Engineer: What surface of the target does the binder cover? The target is an archaeal tRNA pseudouridine synthase A, and the binder is a 70-residue minibinder.

Target sequence: MIGRIAVKFAYDGTKFMGSQRQPHVHTVEGELLAALKKIGAISSVDENRFRVASRTDRGVSALGNVFAMDTDFRRQELLRAVNAVCRDVYCIALAEVPDNFSPRRARGRWYRYYLPYRGHDLSLMTMGAQEFEGEHEFRLFCKPDGKVTRRSLNSVKVERIGDMVVIDLQAREFMRNMVRRIVSALDQAGQGSVTLEEIRIALRGEGRSMGPAEPEGLFLMDVDHGLEMSGSSFGPMMERVRREKDQAWLRWQFNDLLLKNTDMDVQRPGI

Starting binder: GIDLSGFTPQEAYDIRLALDAAKKGNSRFGQWPLRFFPKDLPGSYSEEAKELMRRILRELEEADAAAARS

Co-folded model of the target and the binder:
């Protein structure tokens, strides 16, 4: 019997030309839809009312985006089946939902940005993060699309952890590029090239744009609909993910050793 | 303050983020960092850290249930 489900999914955004389908480009939605069609879970976007909760920019990753569809595919088999044929997109949980469920109507979204530490003034970044909390005019912190640009942020947190500055943002919704532009402002504040007063002025909708941060550091960690979602049977998927993790660590290790090997130019005597 | 010295800096930060969200009434999406923790902390963690994590998870679950009833 056909019913509506919500599925939580993750992806490595660096493998795609963006999340939203486009003709002739490799996208997150394109990969996911091809896999769902191949296993027989959907016929088309329109017939199965396929919808995604959040659009992410090219290069942005997700750990907890959500899609919804109408399907009669056996719920116990869906995650295993789609993950067996889908690459760089991982379906990790599902729930039965009402017929009128819209994944775009979320209670909240959580983003995390990993910013390489470059001597940033964390006190200034923390003060900047506090300026972004609450209701403001965000027209200078998004790509224009004609929508109202006032928004409220529930939380903006910054902390240095090792060689990274970790930035977490939580709100009901975000506009296009918004997190990346907030992170850029915080990054520049931490480096002394933007003042807190410039941020305050920008949050009134005045002054200048500070541009967007690079997308690869940004992760959509979760979209919350208040659903109790579950999943199982991830053995083969977890093995593939573990292999990807090991390969990425080996590349990091090589680069780290190379940097250390060339950083010693001052203290390297000829003998 | 809760003593989180039995955890890595990232783990401690994620725990603080979740607890702060719960205090502000944002408990639902504040709990997500803790869902990435192993169900049972591995043997490298002290028994004190394991017990503290069990308490934290119980408190967050209670906060989420209370918010759902309101």
């Amino acid at each position: 019997m056909i019913g509506r489900i919500a599925v939580k999914f993750a992806y490595d955004g660096t493998k795609f030309m963006g999340s939203q389908r486009q003709p002739h480009v490799h996208t997150v939605e394109g990969e996911l839809l091809a896999a769902l069609k191949k296993i027989g879970a959907i016929s088309s976007v329109d017939e199965n009312r396929f919808r995604v909760a959040s659009r992410t920019d090219r290069g942005v990753s997700a750990l907890g985006n959500v899609f919804a569809m109408d399907t009669d595919f056996r719920r116990q088999e869906l995650l295993r089946a789609v993950n067996a044929v889908c690459r760089d997109v991982y379906c990790i949980a599902l729930a039965e939902v009402p017929d009128n469920f819209s994944p775009r109507r979320a209670r909240g979204r959580w983003y995390r940005y990993y910013l390489p530490y470059r001597g940033h003034d964390l006190s200034l970044m923390t003060m900047g993060a506090q300026e972004f909390e609450g209701e403001h005019e965000f027209r200078l912190f998004c790509k224009p699309d004609g929508k109202v640009t006032r928004r409220s942020l529930n939380s903006v947190k910054v902390e240095r952890i090792g060689d990274m500055v970790v930035i977490d943002l939580q709100a009901r919704e975000f506009m296009r590029n918004m997190v990346r532009r907030i992170v850029s402002a915080l990054d520049q504040a931490g480096q002394g090239s933007v003042t807190l007063e410039e941020i305050r002025i920008a949050l009134r909708g005045e002054g200048r744009s500070m541009g967007p941060a690079e997308p690869e550091g940004l992760f959509l960690m979760d979209v919350d609909h208040g659903l109790e979602m579950s999943g199982s049977s991830f053995g083969p998927m977890m093995e593939r993910v573990r292999r990807e993790k090991d390969q990425a660590w080996l590349r990091w290790q090589f680069n780290d050793l190379l940097l250390k090997n060339t950083d010693m130019d001052v203290q390297r005597p000829g003998i | 303050g809760i003593d989180l010295s039995g955890f890595t800096p990232q783990e401690a930060y994620d725990i603080r983020l979740a607890l702060d969200a719960a205090k502000k009434g944002n408990s639902r999406f504040g709990q997500w960092p803790l869902r990435f923790f192993p169900k049972d902390l591995p043997g490298s963690y002290s028994e004190e850290a394991k017990e503290l994590m069990r308490r934290i998870l119980r408190e967050l679950e209670e906060a989420d249930a209370a918010a759902a009833r309101s």

Analyst: It covers mostly β-strands, where the target's Trp110, Ile161, Val166 and Met221 lie among charged residues such as Arg112, Lys157, Glu159 and Asp168. The binder's first two helices rest on this surface. All structures and outcomes here are computed predictions, untested by experiment.

Engineer: What does p.Pro9Leu + p.Arg16Gln do to the binder?

Analyst: In binder helix 1, Pro9 grazes target Ile161 and Arg16 forms a salt bridge with target Glu159. The variant greatly underperforms the start in silico and cannot be placed reliably on the target. Losing the charge pair may contribute, but neither mutation is isolated.

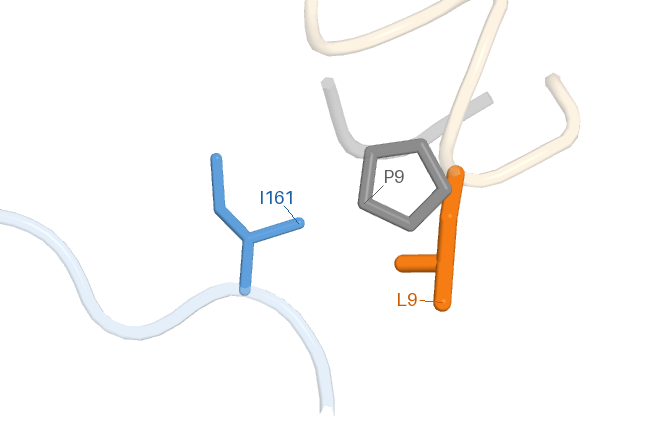
Binder p.Pro9Leu is overlaid on the earlier pose near target Ile161, with the old side chain gray, the new one orange and target residues blue. Dashes in these pictures mark polar contacts in a single prediction; a bond that most other predictions lack is treated as absent in the text.

Engineer: How about p.Tyr13Arg + p.Trp32Lys?

Analyst: Binder Tyr13, in helix 1, lies against target Glu159, Ile161, Val166 and Asp168, hydrogen-bonding to the last. Binder Trp32, in helix 2, meets target Trp110 and Asp222. In silico, the pair underperforms the start by a wide margin. No dependable binding mode emerges. Flexible, charged side chains probably cannot replace broad aromatic surfaces, even with acidic partners nearby, though either mutation could be responsible.

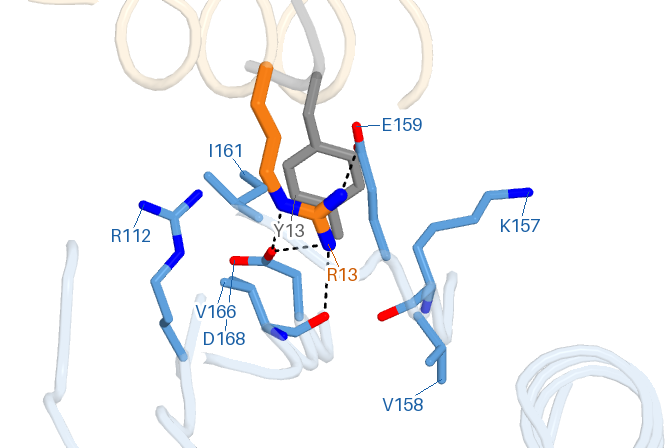
Binder p.Tyr13Arg is shown with target residues including Glu159, Ile161, Val166 and Asp168.

Engineer: And p.Pro9Met + p.Asp20Gly?

Analyst: Binder Pro9 has only its light touch on target Ile161, while Asp20, further along the same helix, pairs with target Lys157. This variant underperforms the start heavily in silico, and its placement is uncertain. Glycine removes a salt bridge and may loosen the helix. However, both variants that replace Pro9 fare badly, so the proline might matter too.

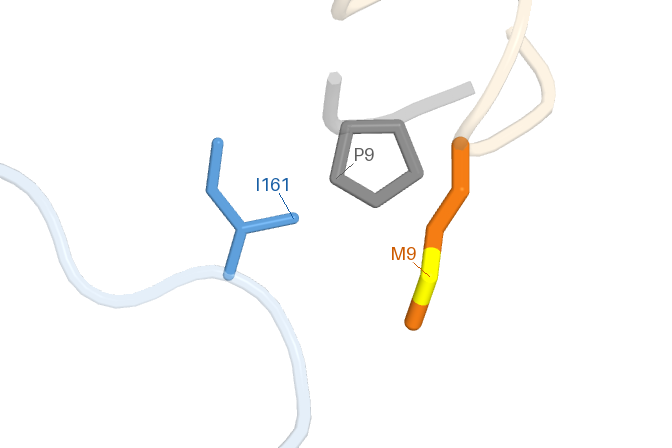
Binder p.Pro9Met is laid onto the earlier pose beside target Ile161.

Engineer: What happens with p.Arg16Thr + p.Phe29Leu?

Analyst: Binder Arg16 pairs with target Glu159, and binder Phe29, in helix 2, rests on target Gly108, Gln170 and Asp224. The result is a large in silico underperformance against the start, with no trustworthy arrangement of the complex. The lost salt bridge, the lost ring or both could explain it.

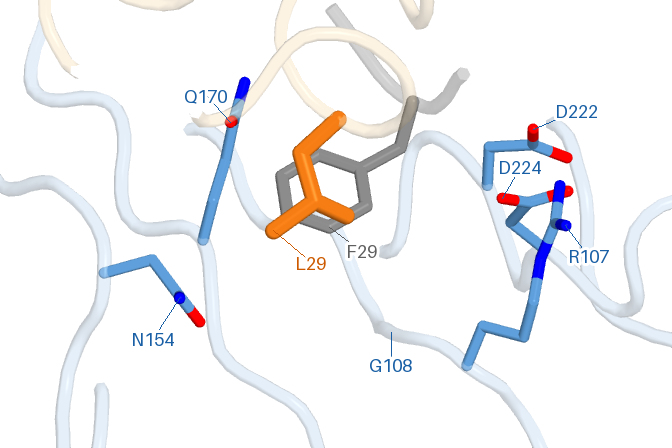
Binder p.Phe29Leu appears with target residues including Gly108, Gln170 and Asp224.

Engineer: What about p.Pro33Ala?

Analyst: Binder Pro33 sits in helix 2 against target Trp110. The variant outperforms the start by a wide margin in silico and becomes the best design so far. Ala33 keeps that contact, but the binder shifts. Its Tyr13 now also reaches target Arg112 and Lys157, and its Asn26 gains a hydrogen bond to target Ser155. Like charges separate: binder Lys24 from target Lys157, and binder Arg28 from target Arg107. Arg28 also leaves target Asp224. Proline lacks the backbone hydrogen that helices use for bonding, so alanine plausibly lets helix 2 settle into a better fit.

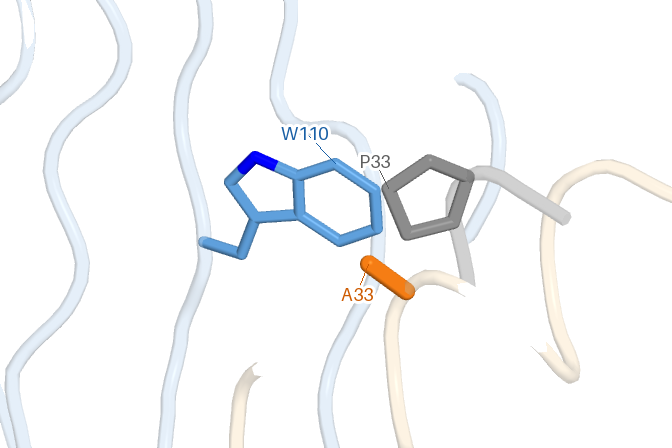
Binder p.Pro33Ala is shown beside target Trp110.

Engineer: With Ala33 carried forward, what does p.Gln10His + p.Leu41Met do?

Analyst: Binder Gln10, in helix 1, brushes target Arg112, Tyr114 and Ile161, and binder Leu41, in a loop, just reaches target Met238. In silico the variant roughly matches the best design so far, so neither mutation is kept. His10 fits more closely against target Ile161 and Met41 against target Met238, while binder Arg28 again nears target Arg107. The added contacts may be worth little, or be offset by repulsion.

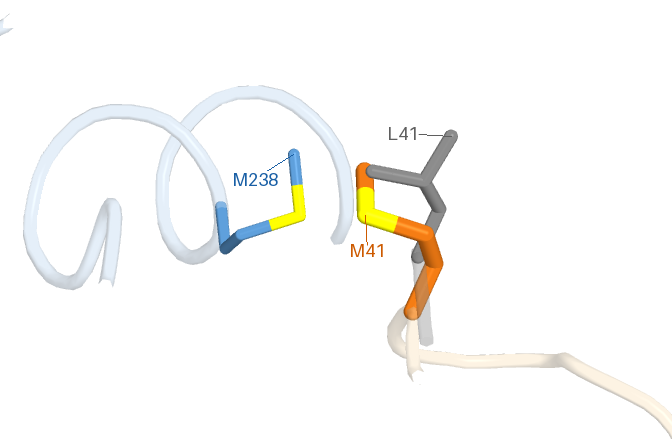
Binder p.Leu41Met is drawn with target Met238.

Engineer: And p.Lys39Arg + p.Leu41Met?

Analyst: Binder Lys39, in helix 2, has no consistent target partner, and Leu41 skims target Met238. The pair comes out about level in silico and is not retained. Arg39 finds no lasting partner either. Met41 settles against target Met238 as binder Pro42 loses it, suggesting that one contact simply replaces another. Binder Arg28 also approaches target Arg107.

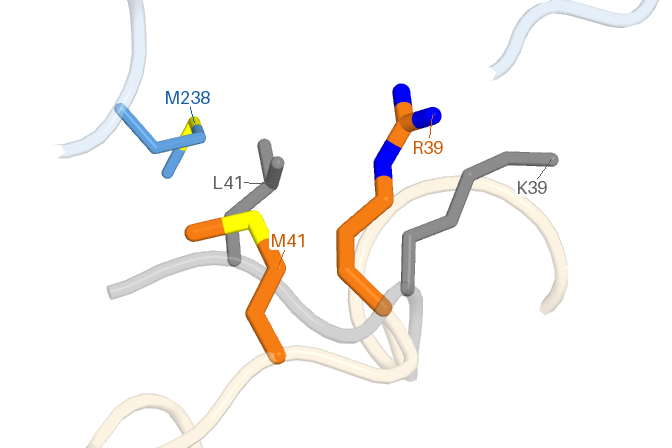
Binder p.Lys39Arg + p.Leu41Met is shown with target Met238, the old binder laid onto the new pose.

Engineer: What does p.Lys39Arg do alone?

Analyst: It replaces that same unengaged binder lysine. Performance in silico is essentially unchanged, and the best design so far stands. Arg39 lightly touches target Lys8 and Ile92, binder Pro42 loses target Met238, and binder Arg28 nears target Arg107. The Pro42 contact can therefore go without Met41. Keeping a positive charge at the fringe of the interface probably changes little.

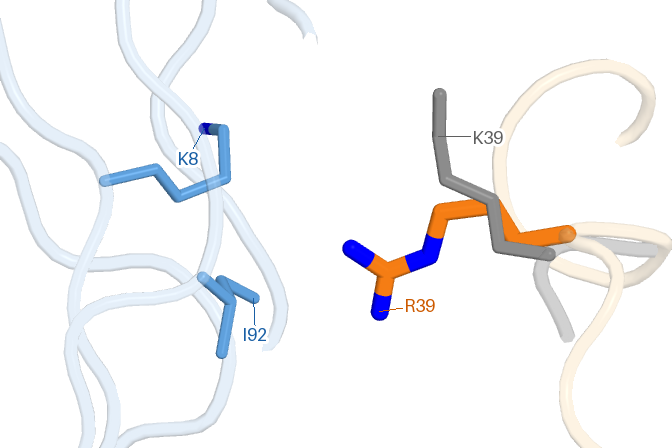
Binder p.Lys39Arg appears with target Lys8 and Ile92.

Engineer: How does p.Phe29Trp fare?

Analyst: In the best design so far, binder Phe29 lies against target Trp110, Ser155 and Gln170. Tryptophan underperforms it markedly in silico. The larger ring keeps those neighbours, but binder Tyr13 loses target Arg112 and Lys157, and binder Asn26 loses its bond to target Ser155. Binder Lys24 and Arg28 return toward target Lys157 and Arg107. The extra bulk seems to undo much of the fit that came with Ala33.

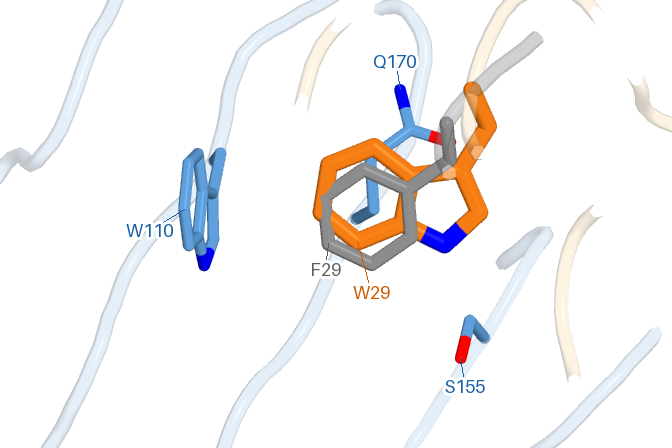
Binder p.Phe29Trp is shown among target Trp110, Ser155 and Gln170.

Engineer: What about p.Leu17Glu?

Analyst: Binder Leu17, in helix 1, nestles against target Trp110, Lys157 and Asp168. In silico, glutamate severely underperforms the best design so far, leaving no reliable docking. Although it could in principle pair with the lysine, it likely puts a partly buried negative charge beside the aspartate and sacrifices nonpolar contact.

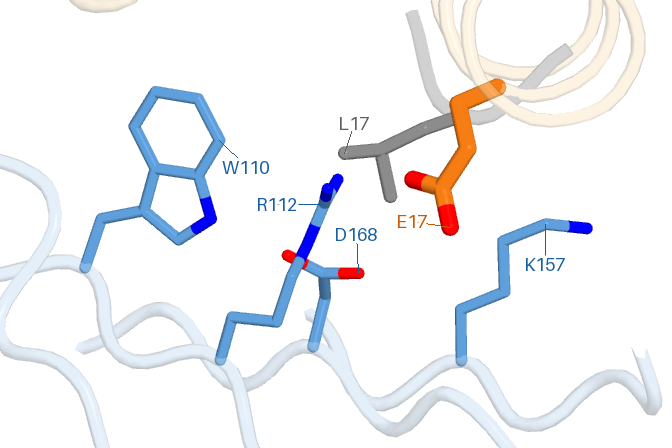
Binder p.Leu17Glu is overlaid on the earlier pose with target Trp110, Arg112, Lys157 and Asp168.

Engineer: And p.Leu17Asp?

Analyst: This puts a shorter acid in place of the leucine touching target Trp110, Lys157 and Asp168. It too underperforms greatly in silico, and the binder's position is unresolved. Aspartate presumably covers the tryptophan poorly, and it is also less suited to a helix.

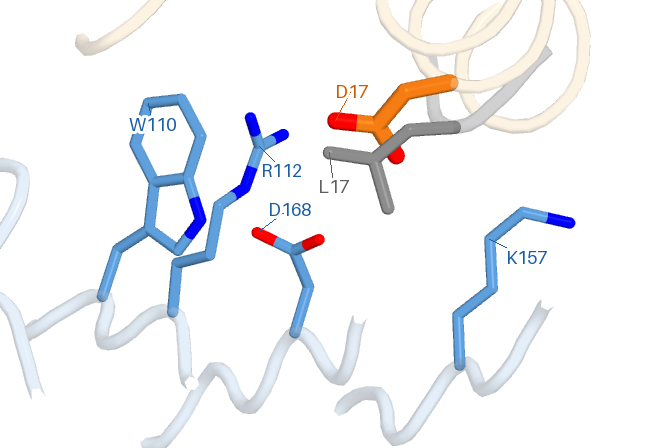
Binder p.Leu17Asp is laid onto the earlier pose with target Trp110, Arg112, Lys157 and Asp168.

Engineer: What happens with p.Asn26Pro?

Analyst: Binder Asn26, in the loop between helices 1 and 2, hydrogen-bonds to target Ser155 and Gln170. Against the best design so far, the variant underperforms sharply in silico. Pro26 makes no lasting contact, and the binder moves: its Tyr13 loses target Arg112 and Lys157, and its Lys24 approaches that lysine. Proline cannot supply the side-chain hydrogen bonds, and its rigid backbone may also reshape the loop.

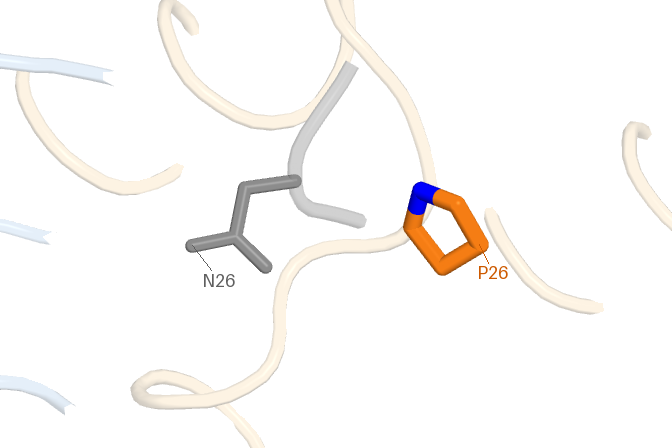
Binder p.Asn26Pro is shown with the old binder laid onto the new pose and no target residue near enough to draw.

Engineer: How about p.Leu17Gln?

Analyst: Here a neutral amide replaces the binder leucine that meets target Trp110, Lys157 and Asp168. The variant underperforms by a large margin in silico, without a credible bound arrangement. Negative charge alone therefore cannot explain the results at this position. All three replacements are polar, which suggests that the site needs a hydrophobic side chain.

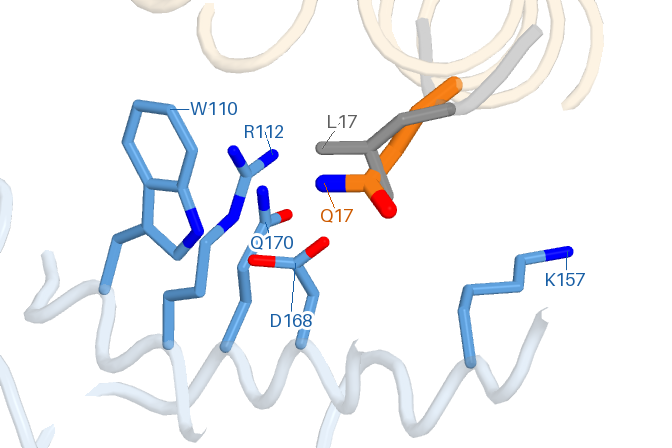
Binder p.Leu17Gln appears with target Trp110, Arg112, Lys157, Asp168 and Gln170.

Engineer: What does p.Gln10His + p.Pro38Leu do?

Analyst: Binder Gln10 grazes target Arg112, Tyr114 and Ile161, while binder Pro38, in helix 2, has no regular target contact. This variant outperforms the best design so far in silico, and both mutations are kept. His10 only brushes target Tyr114, Leu38 stays unengaged, and binder Arg16 comes near the like-charged target Lys157, so the contacts do not explain the gain. His10 brought no improvement alongside Met41, which hints at a backbone benefit from replacing Pro38, but no variant isolates it.

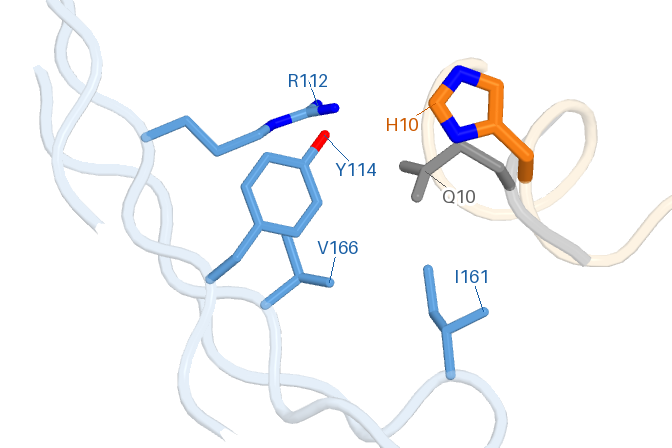
Binder p.Gln10His is shown with target Arg112, Tyr114, Ile161 and Val166.

Engineer: Which design is best overall?

Analyst: The one carrying p.Gln10His + p.Pro33Ala + p.Pro38Leu. It far outperforms the start in silico, and its interface is predicted with confidence.

Final binder: GIDLSGFTPHEAYDIRLALDAAKKGNSRFGQWALRFFLKDLPGSYSEEAKELMRRILRELEEADAAAARS

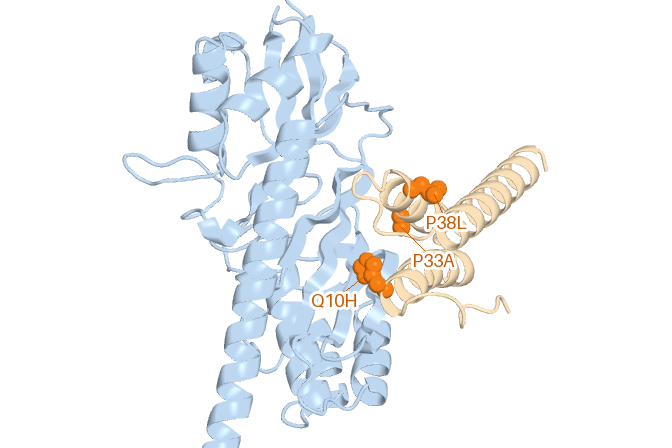
The whole final complex shows the target in pale blue and the binder in pale orange, with binder His10, Ala33 and Leu38 as orange spheres.

Engineer: So what does this target want from a binder?

Analyst: The predictions favor nonpolar cover for target Trp110, supplied by binder Leu17, Phe29, Trp32, Ala33, Phe36 and Phe37. Single mutations support leucine over polar residues at 17, phenylalanine over tryptophan at 29, and alanine over proline at 33. Binder Tyr13 and Trp32 combine broad aromatic contact with hydrogen bonds to target Asp168 and Asp222, respectively, though they are only ever changed together.

Around that core, the favored design keeps binder Asn26 bonded to target Ser155 and Gln170. Its Asp14, Arg16, Asp20 and Lys24 form modelled salt bridges with target Arg112, Glu159, Lys157 and Glu133, in that order, although no variant isolates their worth. Changes at binder positions 39 and 41 offer little. The predictions argue against polarity at 17, extra bulk at 29, proline at 26 or 33, and trading both aromatic anchors for positive charges.